# Reading a Binder's Face: Swaps Against an Ester Cyclase

Our target is an ester cyclase from Actinomycetota, shown here as a sequence that may be one domain of the full protein. Our binder is a 92-residue minibinder.

Target sequence: MADALALHRKMFEVVIARDYDGLRALLHPDYVYMTSDGVEQKGADAAVAVPETYFAAFPDMAFEFPHEHAVSDSVSIIEFNASGTHTGPLGDIPATGKRASVHICNVIEVRDGLIYREREYFDTMPMLQQLGIA

Starting binder: MPRRLNRRERRAARKILKEARPLIRKFMSEEPKHPVGLRYMFFFYKIDKLFKKYGATKAVKQEVARYVYKVLSKKYPSEAHIVRRFADFLVQ

Backbone model:
């Protein structure tokens, strides 16, 4: 029973569809999100805020999934590439018109059939360099 | 080891810090609207705009970044590594 990877794929499906109610429905009540900065952020609002912000900035954002790892029934790892053109605002950062591509390692832990933990590892600085910021 | 600022650079640093202080104050006083990494990204974007506005040399960027790091890392010690990373990125 490969529940973690199946759930992980469902997570990306609803995110790509901008189905944020669907995303919230996949999350455990005690869900915690963390990135490479090591700061934990509790609750589904964190899970929604990140893709919402990036889709606003990169409306054409596209995903490639070169590596998927069914680690166990409760742990899944998906390595993916996200790329797009910066044609909308990225928070306070106005559109640059430049393309960016980022490789991301996304880890989930499953509990009670729901995503209990999500850890996302990527380097923001190459993205900012591609956009000509700093 | 960063070099000491010349007269023109000291003037630029003072002008940048005059405008940066209210940005720092606002960052520290507002309820966060975004996850922490995005909060710092948007804040440091505003600092970089000041670097561009005043034609900051690398030495001036280093001086301002040290001040920003000192203030923010004191307020948010558990996030000091994030502040350091963005500060270093801007100075390069």
């Amino acid at each position: 029973m490969a529940d973690a990877l199946a759930l992980h794929r469902k997570m990306f499906e609803v995110v790509i569809a901008r189905d944020y109610d669907g995303l919230r429905a996949l999350l455990h009540p005690d869900y915690v999100y963390m990135t490479s900065d090591g700061v934990e952020q509790k609750g589904a609002d964190a899970a929604v805020a990140v893709p919402e912000t990036y889709f606003a900035a990169f409306p054409d954002m596209a995903f490639e999934f070169p590596h998927e790892h069914a680690v166990s029934d409760s742990v899944s790892i998906i390595e993916f590439n996200a790329s797009g053109t910066h044609t909308g605002p990225l928070g306070d950062i106005p559109a640059t018109g430049k393309r960016a591509s980022v490789h991301i390692c996304n880890v989930i832990e499953v509990r009670d059939g729901l995503i209990y933990r999500e850890r996302e590892y990527f380097d923001t600085m190459p993205m900012l360099q591609q956009l000509g910021i700093a | 080891m960063p070099r000491r600022l010349n007269r023109r650079e000291r003037r630029a640093a003072r002008k940048i810090l005059k405008e940066a202080r209210p940005l720092i104050r606002k960052f520290m006083s507002e309820e966060p609207k975004h996850p922490v990494g995005l909060r710092y990204m948007f804040f440091f974007y505003k600092i970089d705009k000041l670097f561009k506005k005043y034609g900051a040399t690398k030495a001036v960027k280093q001086e301002v970044a040290r001040y920003v790091y000192k203030v923010l890392s004191k307020k948010y010690p558990s996030e000091a590594h994030i502040v350091r990373r963005f500060a270093d990125f801007l100075v390069q």

No assay stands behind anything here: a structure prediction model supplies both the shapes and the verdicts on binding.

Where does the starting binder sit? One end of its helix 2 lies near the target's Val39, Gln41, Ala49, Val50, Thr53 and Tyr54. Further along, Met41, Phe42 and Tyr45 of the binder reach the target's loop from Leu90 to Pro94, where Lys46 also forms a salt bridge with Asp92. The binder's helix 4 covers a second patch: His81 and Ile82 at Asp37, Arg85 at Asp123, and Phe86 and Phe89 around Met125 and Leu128. In each round we swap one or two binder residues and compare the result with the parent sequence, the best design so far.

## Round 1: Pro35 to Arg

Pro35 sits in the loop just before helix 2, against the target's Gln41, Ala49 and Val50. Does swapping Pro35 to Arg make the binder grip the target better?

No, it is predicted to bind far worse, and the parent sequence stands. The model cannot settle on a placement for Arg35, so there are no new contacts to read. A likely reason is that a long, charged side chain replaces a compact one beside small, nonpolar Ala49 and Val50.

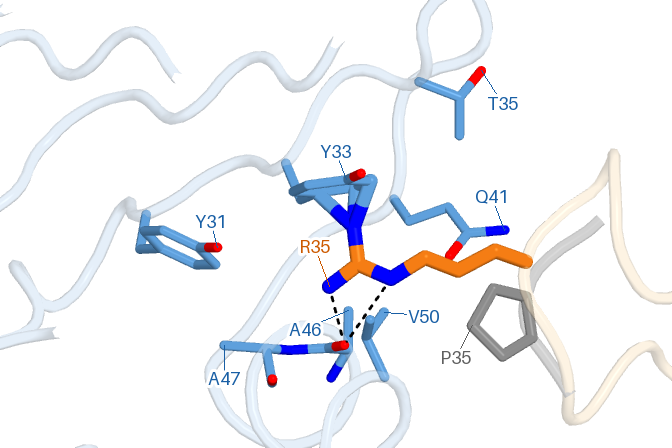
Pro35 to Arg in close-up, with the old side chain in gray, the new one in orange, and target residues including Gln41, Ala46 and Val50 in blue. Here and below, any dashes link polar atoms that lie close in one sampled model; the text follows the consensus of the predictions, so the two can differ.

## Round 2: Ile82 to Leu

Ile82, on helix 4, rests against the target's Asp37. Leu has the same atoms, branched differently. True or false: the Ile82 to Leu variant binds less tightly than the parent sequence?

True, according to the prediction: binding is weaker, and the parent sequence is kept. Yet Leu82 still touches Asp37. The one recorded loss is elsewhere, where the binder's Tyr45 no longer meets Asp92. These contacts don't really explain the drop.

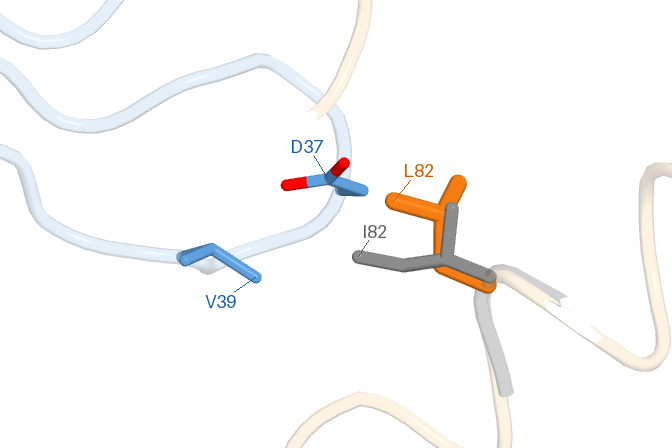
Ile82 to Leu in close-up, beside the target's Asp37 and Val39.

## Round 3: Leu38 to Lys, with Tyr45 to His

Both swaps are on helix 2. Leu38 lies against the target's Thr53 and Tyr54, while Tyr45 meets Asp92, Ile93 and Pro94. Relative to the parent sequence, is the double variant a tighter or a looser binder?

Looser, by a wide margin in the prediction, so neither swap is carried forward. The model gives no trustworthy position for either new side chain. Perhaps Lys38 brings charge where a greasy side chain sat, and His45 offers a smaller ring than Tyr. Since the two came together, we can't divide the blame.

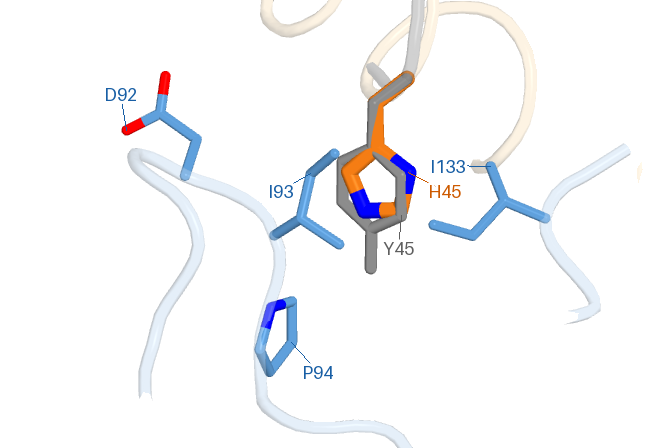
Tyr45 to His in close-up, with the variant laid onto the earlier design's pose near the target's Asp92, Ile93, Pro94 and Ile133.

## Round 4: Lys52 to Arg, with Phe86 to Glu

Lys52, on helix 2, makes only marginal contact with the target's Ala134. Phe86, on helix 4, covers Met125. Would this pair of swaps be a gain or a loss for binding?

A loss, the model expects, and the parent sequence remains. Neither Arg52 nor Glu86 holds a steady contact with the target. Nearby, the binder's Arg85 lets go of Met125, and Phe89 loses Leu128 and Gln129. Replacing an aromatic ring with a charged side chain beside greasy Met125 may well matter here, but the pair was tested as one.

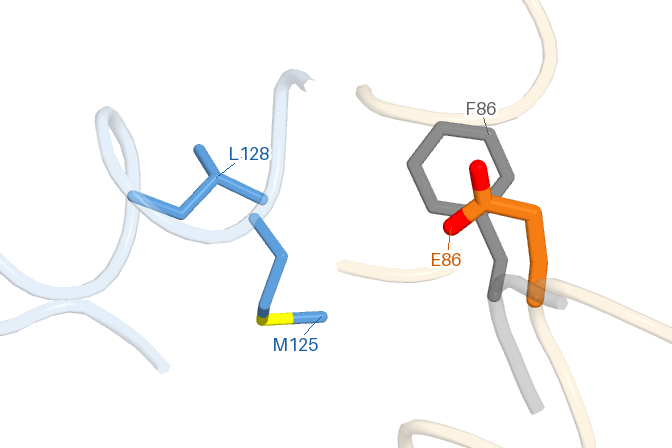
Phe86 to Glu in close-up, facing the target's Met125 and Leu128.

## Round 5: Phe86 to Val

Now position 86 changes alone. Phe86 still covers the target's Met125, and Val is greasy too, but smaller and without a ring. With this swap, does the binder become less sticky toward the target?

Yes, much less sticky by the model's reckoning, and the parent sequence stays. Val86 has no reliable placement, so its contacts can't be read. The loss of the ring and its bulk is a plausible cause.

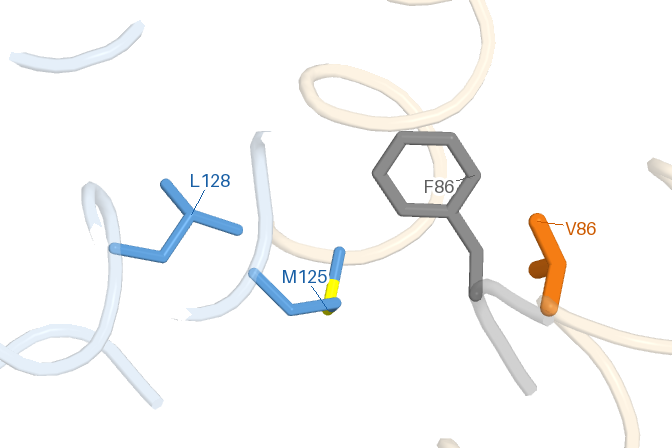
Phe86 to Val in close-up, with the target's Met125 and Leu128.

## Round 6: Phe42 to Val

Phe42, in helix 2, reaches the target's Leu90, Gly91 and Ile93. Does trimming Phe42 to Val improve the grip?

No, the prediction is for weaker binding, and Phe42 is retained. Val42 touches Asp92 and Ile93 but gives up Leu90 and Gly91. Around it, the binder's Leu38 picks up Leu90 but drops Tyr54, and Tyr45 loses Asp92. The smaller side chain probably covers less of this loop.

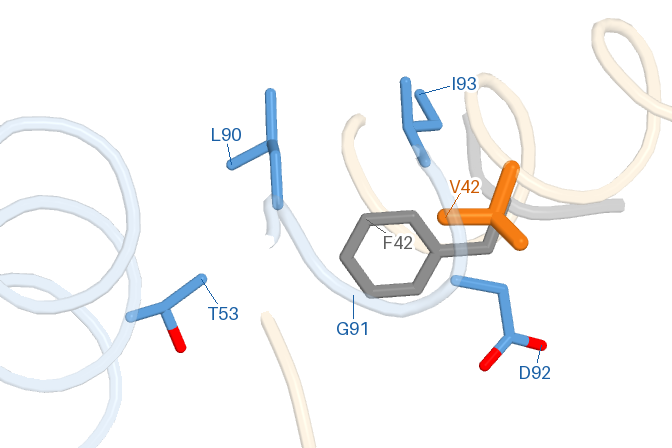
Phe42 to Val in close-up, near the target's Thr53, Leu90, Gly91, Asp92 and Ile93.

## Round 7: Phe89 to Asn

Phe89, on helix 4, touches four target residues: Met125, Leu128, Gln129 and Ala134. True or false: with Asn here, the binder holds the target less tightly than the parent sequence does?

True, and the predicted drop is large. Phe89 stays. Of the four contacts, Asn89 keeps only Met125. A small polar side chain is likely a poor substitute for a large ring among mostly nonpolar neighbors.

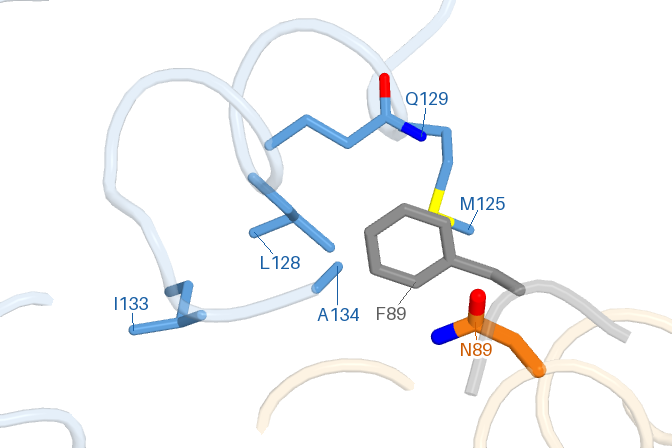
Phe89 to Asn in close-up, with the target's Met125, Leu128, Gln129, Ile133 and Ala134.

## Round 8: Phe86 to Ile

Back to Phe86 and its contact with the target's Met125. Ile is bulkier than Val but still has no ring. Is this variant a tighter or a looser binder than the parent sequence?

Looser, and again far looser in the prediction, so the parent sequence is unchanged. The model isn't sure where Ile86 goes. With both Val and Ile faring badly, greasiness alone seems not to be enough at this position; the aromatic ring may be what counts.

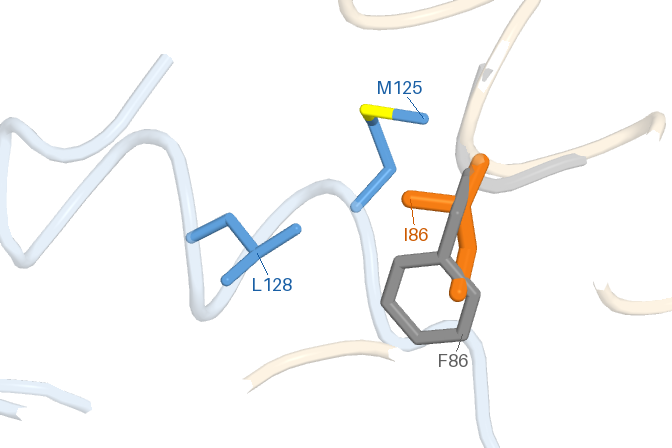
Phe86 to Ile in close-up, with the target's Met125 and Leu128.

## Round 9: Val36 to Asn

Val36, at the start of helix 2, touches the target's Val39, and its backbone hydrogen-bonds to Gln41. Would Asn here be a gain or a loss for binding?

A loss, in the model's view, and Val36 is kept. Asn36 still touches Val39, but the backbone hydrogen bond to Gln41 is gone. Next door, the binder's Pro35 trades Ala49 for Tyr33. Asn is also more polar than Val, which probably suits Val39 less well.

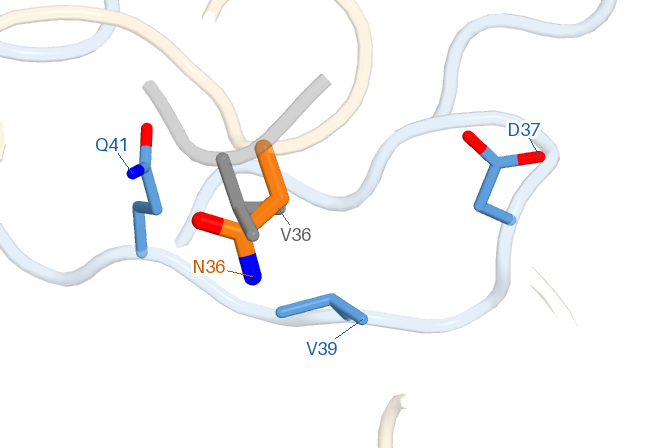
Val36 to Asn in close-up, with the target's Asp37, Val39 and Gln41.

## Round 10: Glu79 to Gly

Glu79 is in the loop leading to helix 4 and only grazes the target's Val39. If its side chain is removed altogether, does the binder become less sticky?

No, about equally sticky, the model says, and the parent sequence is not replaced. The whole pose shifts. Gly79 now grazes Asp37, the binder's Val36 gains Thr35 and Tyr40 gains Asp37, while Leu38 loses Thr53 and Met41 loses Ile93. A side chain with so little contact probably had little to lose.

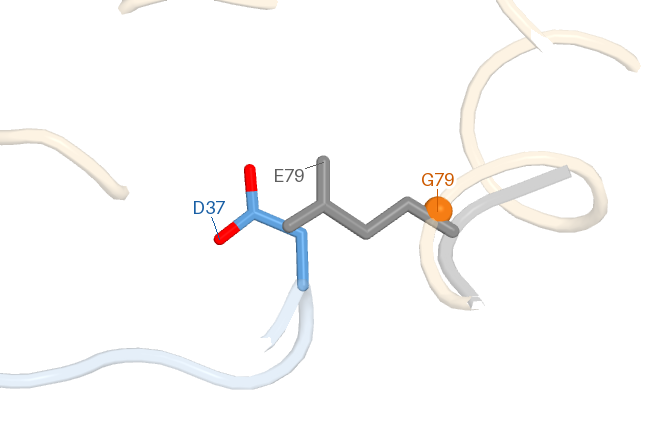
Glu79 to Gly in close-up near the target's Asp37, with the old binder laid onto the new pose.

## Round 11: Pro35 to Gln, with Lys46 to Tyr

Pro35 touches the target's Gln41, Ala49 and Val50. Lys46, on helix 2, contacts Asp92 and forms a salt bridge with it. Does changing both give better binding?

No, the prediction is far worse, and both original residues stay. Neither Gln35 nor Tyr46 can be placed with confidence. Tyr has no positive charge with which to keep the salt bridge to Asp92, a likely cost, though Gln35 may share the blame.

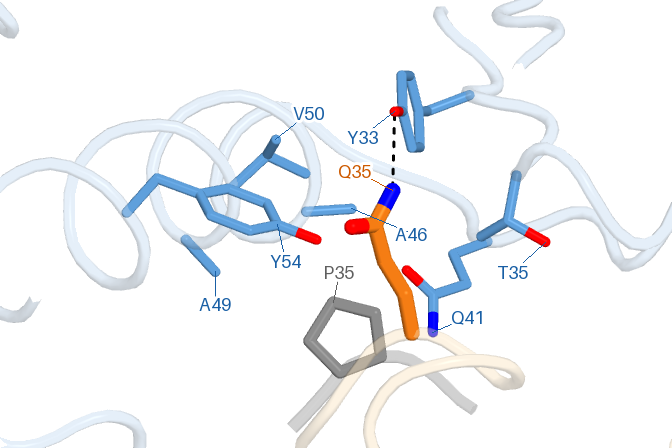
Pro35 to Gln in close-up, with target residues including Tyr33, Gln41, Ala49, Val50 and Tyr54.

## Round 12: Phe42 to Tyr

Phe42 touches the target's Leu90, Gly91 and Ile93. Tyr keeps the ring and adds a hydroxyl. True or false: this variant binds less tightly than the parent sequence?

True, by prediction, and Phe42 remains. Tyr42 keeps all three contacts. Elsewhere the binder gains backbone hydrogen bonds from His34 to Gln41 and from Gly37 to Asp37, but Leu38 loses Thr53 and Tyr45 loses Asp92. The added polar group may be unwelcome, though the contacts don't settle it.

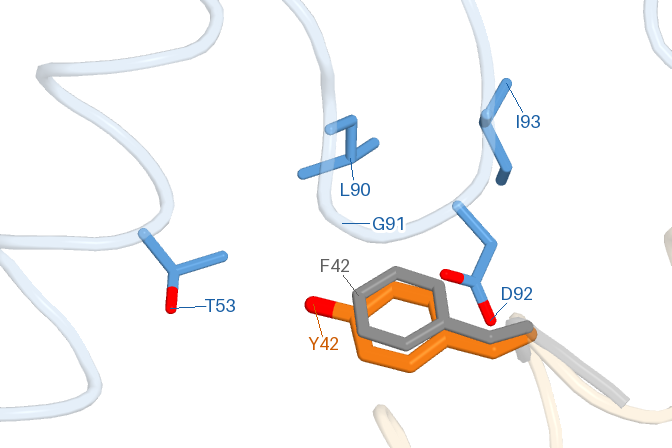
Phe42 to Tyr in close-up, with the target's Thr53, Leu90, Gly91, Asp92 and Ile93.

## Round 13: Phe86 to Tyr

The same small change, a ring gaining a hydroxyl, now comes to Phe86 on the target's Met125. Is the result a tighter or a looser binder than the parent sequence?

Tighter, the model predicts, so Tyr86 joins the parent sequence. Its listed contact is still Met125, and nothing else changes. The ring is kept, which fits the earlier rounds here, but the contacts don't show what the hydroxyl adds.

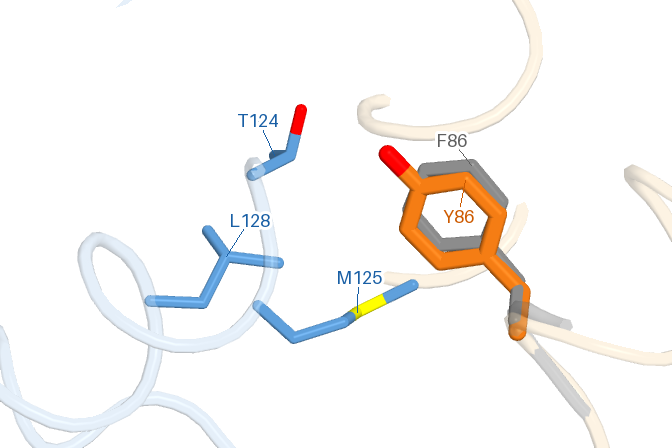
Phe86 to Tyr in close-up, with the target's Thr124, Met125 and Leu128.

## Round 14: Leu38 to Gln

Leu38 lies against the target's Thr53 and Tyr54. Gln is polar but uncharged. Would this swap be a gain or a loss?

Neither one: predicted binding is about the same, and the parent sequence keeps Leu38. Gln38 holds Thr53 but drops Tyr54, and the binder's Met41 loses Met127. An uncharged polar side chain is perhaps tolerable beside Thr53, which is itself polar.

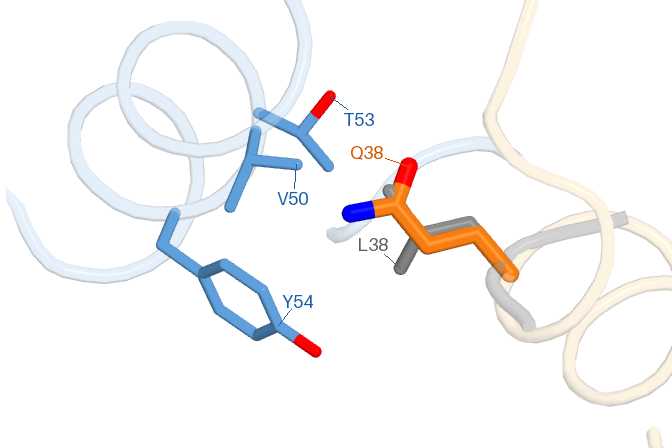
Leu38 to Gln in close-up, with the target's Val50, Thr53 and Tyr54.

## Round 15: Gly37 to Phe

Gly37, near the start of helix 2, has no side chain and only brushes the target's Asp37. Put a large ring there: does the binder become less sticky?

No, stickier, according to the prediction, and Phe37 is carried forward. It reaches Thr35, Val50, Tyr54 and Phe122. The cost is at the neighboring Val36, which loses its backbone hydrogen bond to Gln41. The likely reason for the gain is a new greasy, aromatic contact where there was almost none.

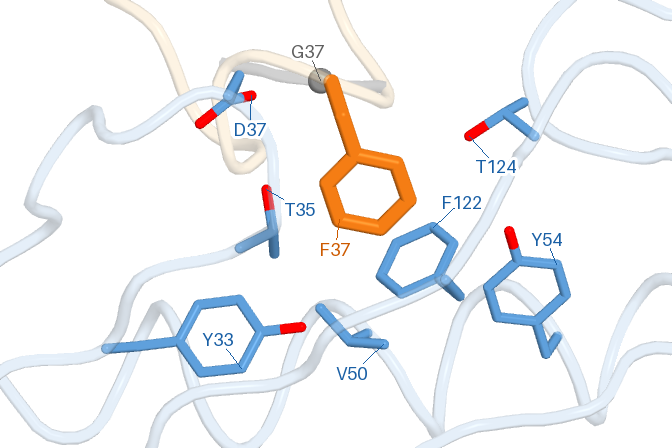
Gly37 to Phe in close-up, with target residues including Thr35, Val50, Tyr54 and Phe122.

## Round 16: Phe37 to Trp

If a ring works at 37, what about a bigger one? Phe37 touches the target's Thr35, Val50, Tyr54 and Phe122. Does Trp bind better still?

No, far worse in the prediction, so Phe37 stays. Trp37 contacts Thr35, Tyr54, Phe122, Thr124 and Met127: more residues, but without Val50. The binder's Pro35 also loses Gln41 and Ala46. Trp may simply be too large for this spot, and a longer list of contacts is no guarantee.

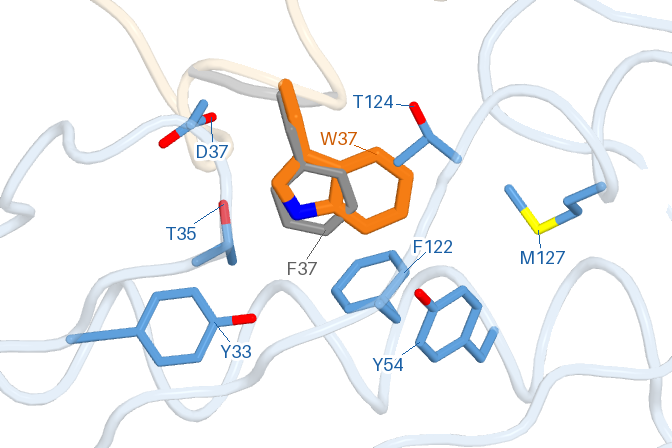
Phe37 to Trp in close-up, with target residues including Thr35, Tyr54, Phe122, Thr124 and Met127.

## Round 17: Phe42 to Pro

In the current parent sequence, Phe42 touches the target's Leu90, Gly91, Asp92 and Ile93. Pro is small, and it tends to disrupt a helix. True or false: the Pro42 variant binds less tightly?

True, the model predicts weaker binding, and Phe42 holds its place. Pro42 makes only faint contact with Asp92 and Ile93. The binder's Met41 loses Ile93 and Tyr45 loses Asp92. Losing the large ring probably explains part of this.

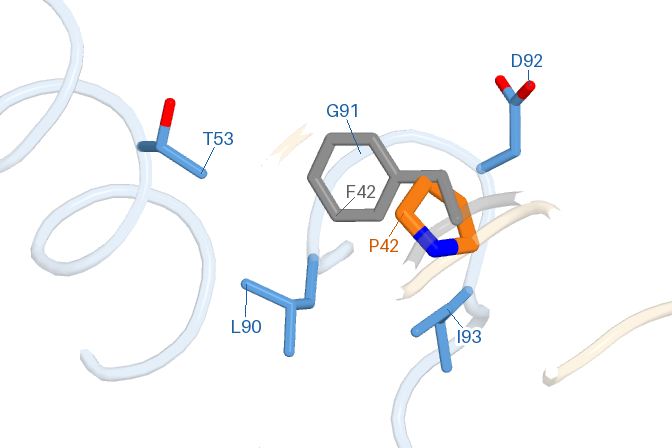
Phe42 to Pro in close-up, with the target's Thr53, Leu90, Gly91, Asp92 and Ile93.

## Round 18: Val36 to Thr, with Asp48 to Trp

Val36 touches the target's Val39. Asp48, further along helix 2, touches Ala134, and its side chain hydrogen-bonds to that residue's backbone. Is the double variant a tighter or a looser binder than the parent sequence?

Tighter, by prediction, and both swaps are carried forward. Thr36 keeps Val39 and adds a hydrogen bond to Gln41. Trp48 touches Ile133 as well as Ala134, in place of Asp48's hydrogen bond. Both changes look plausible as helpers, one polar and one greasy, but no round separates them.

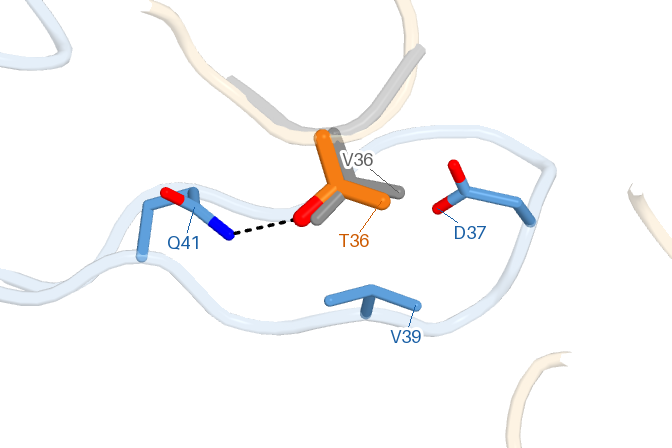
Val36 to Thr in close-up, with the target's Asp37, Val39 and Gln41.

## Where the rounds leave us

The best design overall is the parent sequence after this last swap, carrying Thr36, Phe37, Trp48 and Tyr86. It is predicted to bind far better than the starting binder, and the model is confident of its interface.

Final binder: MPRRLNRRERRAARKILKEARPLIRKFMSEEPKHPTFLRYMFFFYKIWKLFKKYGATKAVKQEVARYVYKVLSKKYPSEAHIVRRYADFLVQ

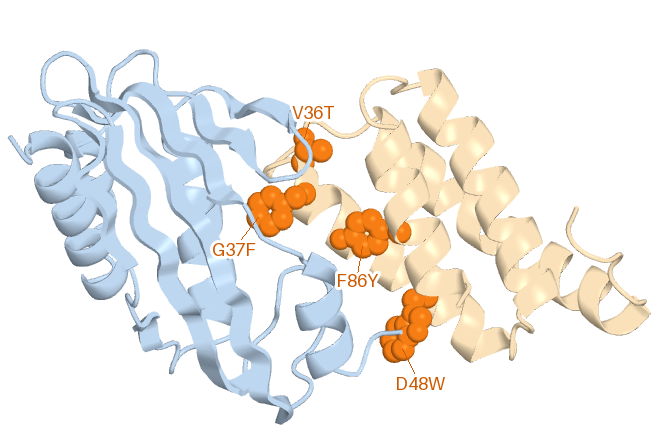
The whole final complex, with the target in pale blue, the binder in pale orange, and the side chains that differ from the start as orange spheres.

## What this target wants from a binder

What do the predictions favor? First, aromatic rings of the right size. Phe42 suits the target's loop around Leu90 to Ile93; Val, Tyr and Pro are all predicted to do worse. Phe89 suits the patch around Met125 and Leu128, where Asn fares badly. At 86, beside Met125, Tyr is favored over Phe, while Val and Ile fall far behind; Glu also did worse, though it came with a second swap. At 37, Phe is favored over both Gly and the larger Trp.

Second, a little polarity in the right place. At 36, Asn is disfavored, while Thr, which touches Val39 and hydrogen-bonds to Gln41, belongs to a favored pair. Its partner, Trp48, lies against Ile133 and Ala134, and their shares of the gain are unknown. At 38, Leu and Gln come out about equal; Lys appeared only in a pair that did far worse.

Third, some residues look best left alone. Pro35 lost badly to Arg, and again to Gln in a pair. Lys46, which pairs its charge with Asp92, was changed only in that same pair, so its value is likely but not isolated. Ile82 is favored even over Leu, for reasons the contacts don't show. Glu79 seems to matter little.

What should a designer avoid? On these predictions, shrinking the rings that cover greasy patches, putting charge where the target offers no partner, and assuming that a bigger side chain or more contacts must mean tighter binding.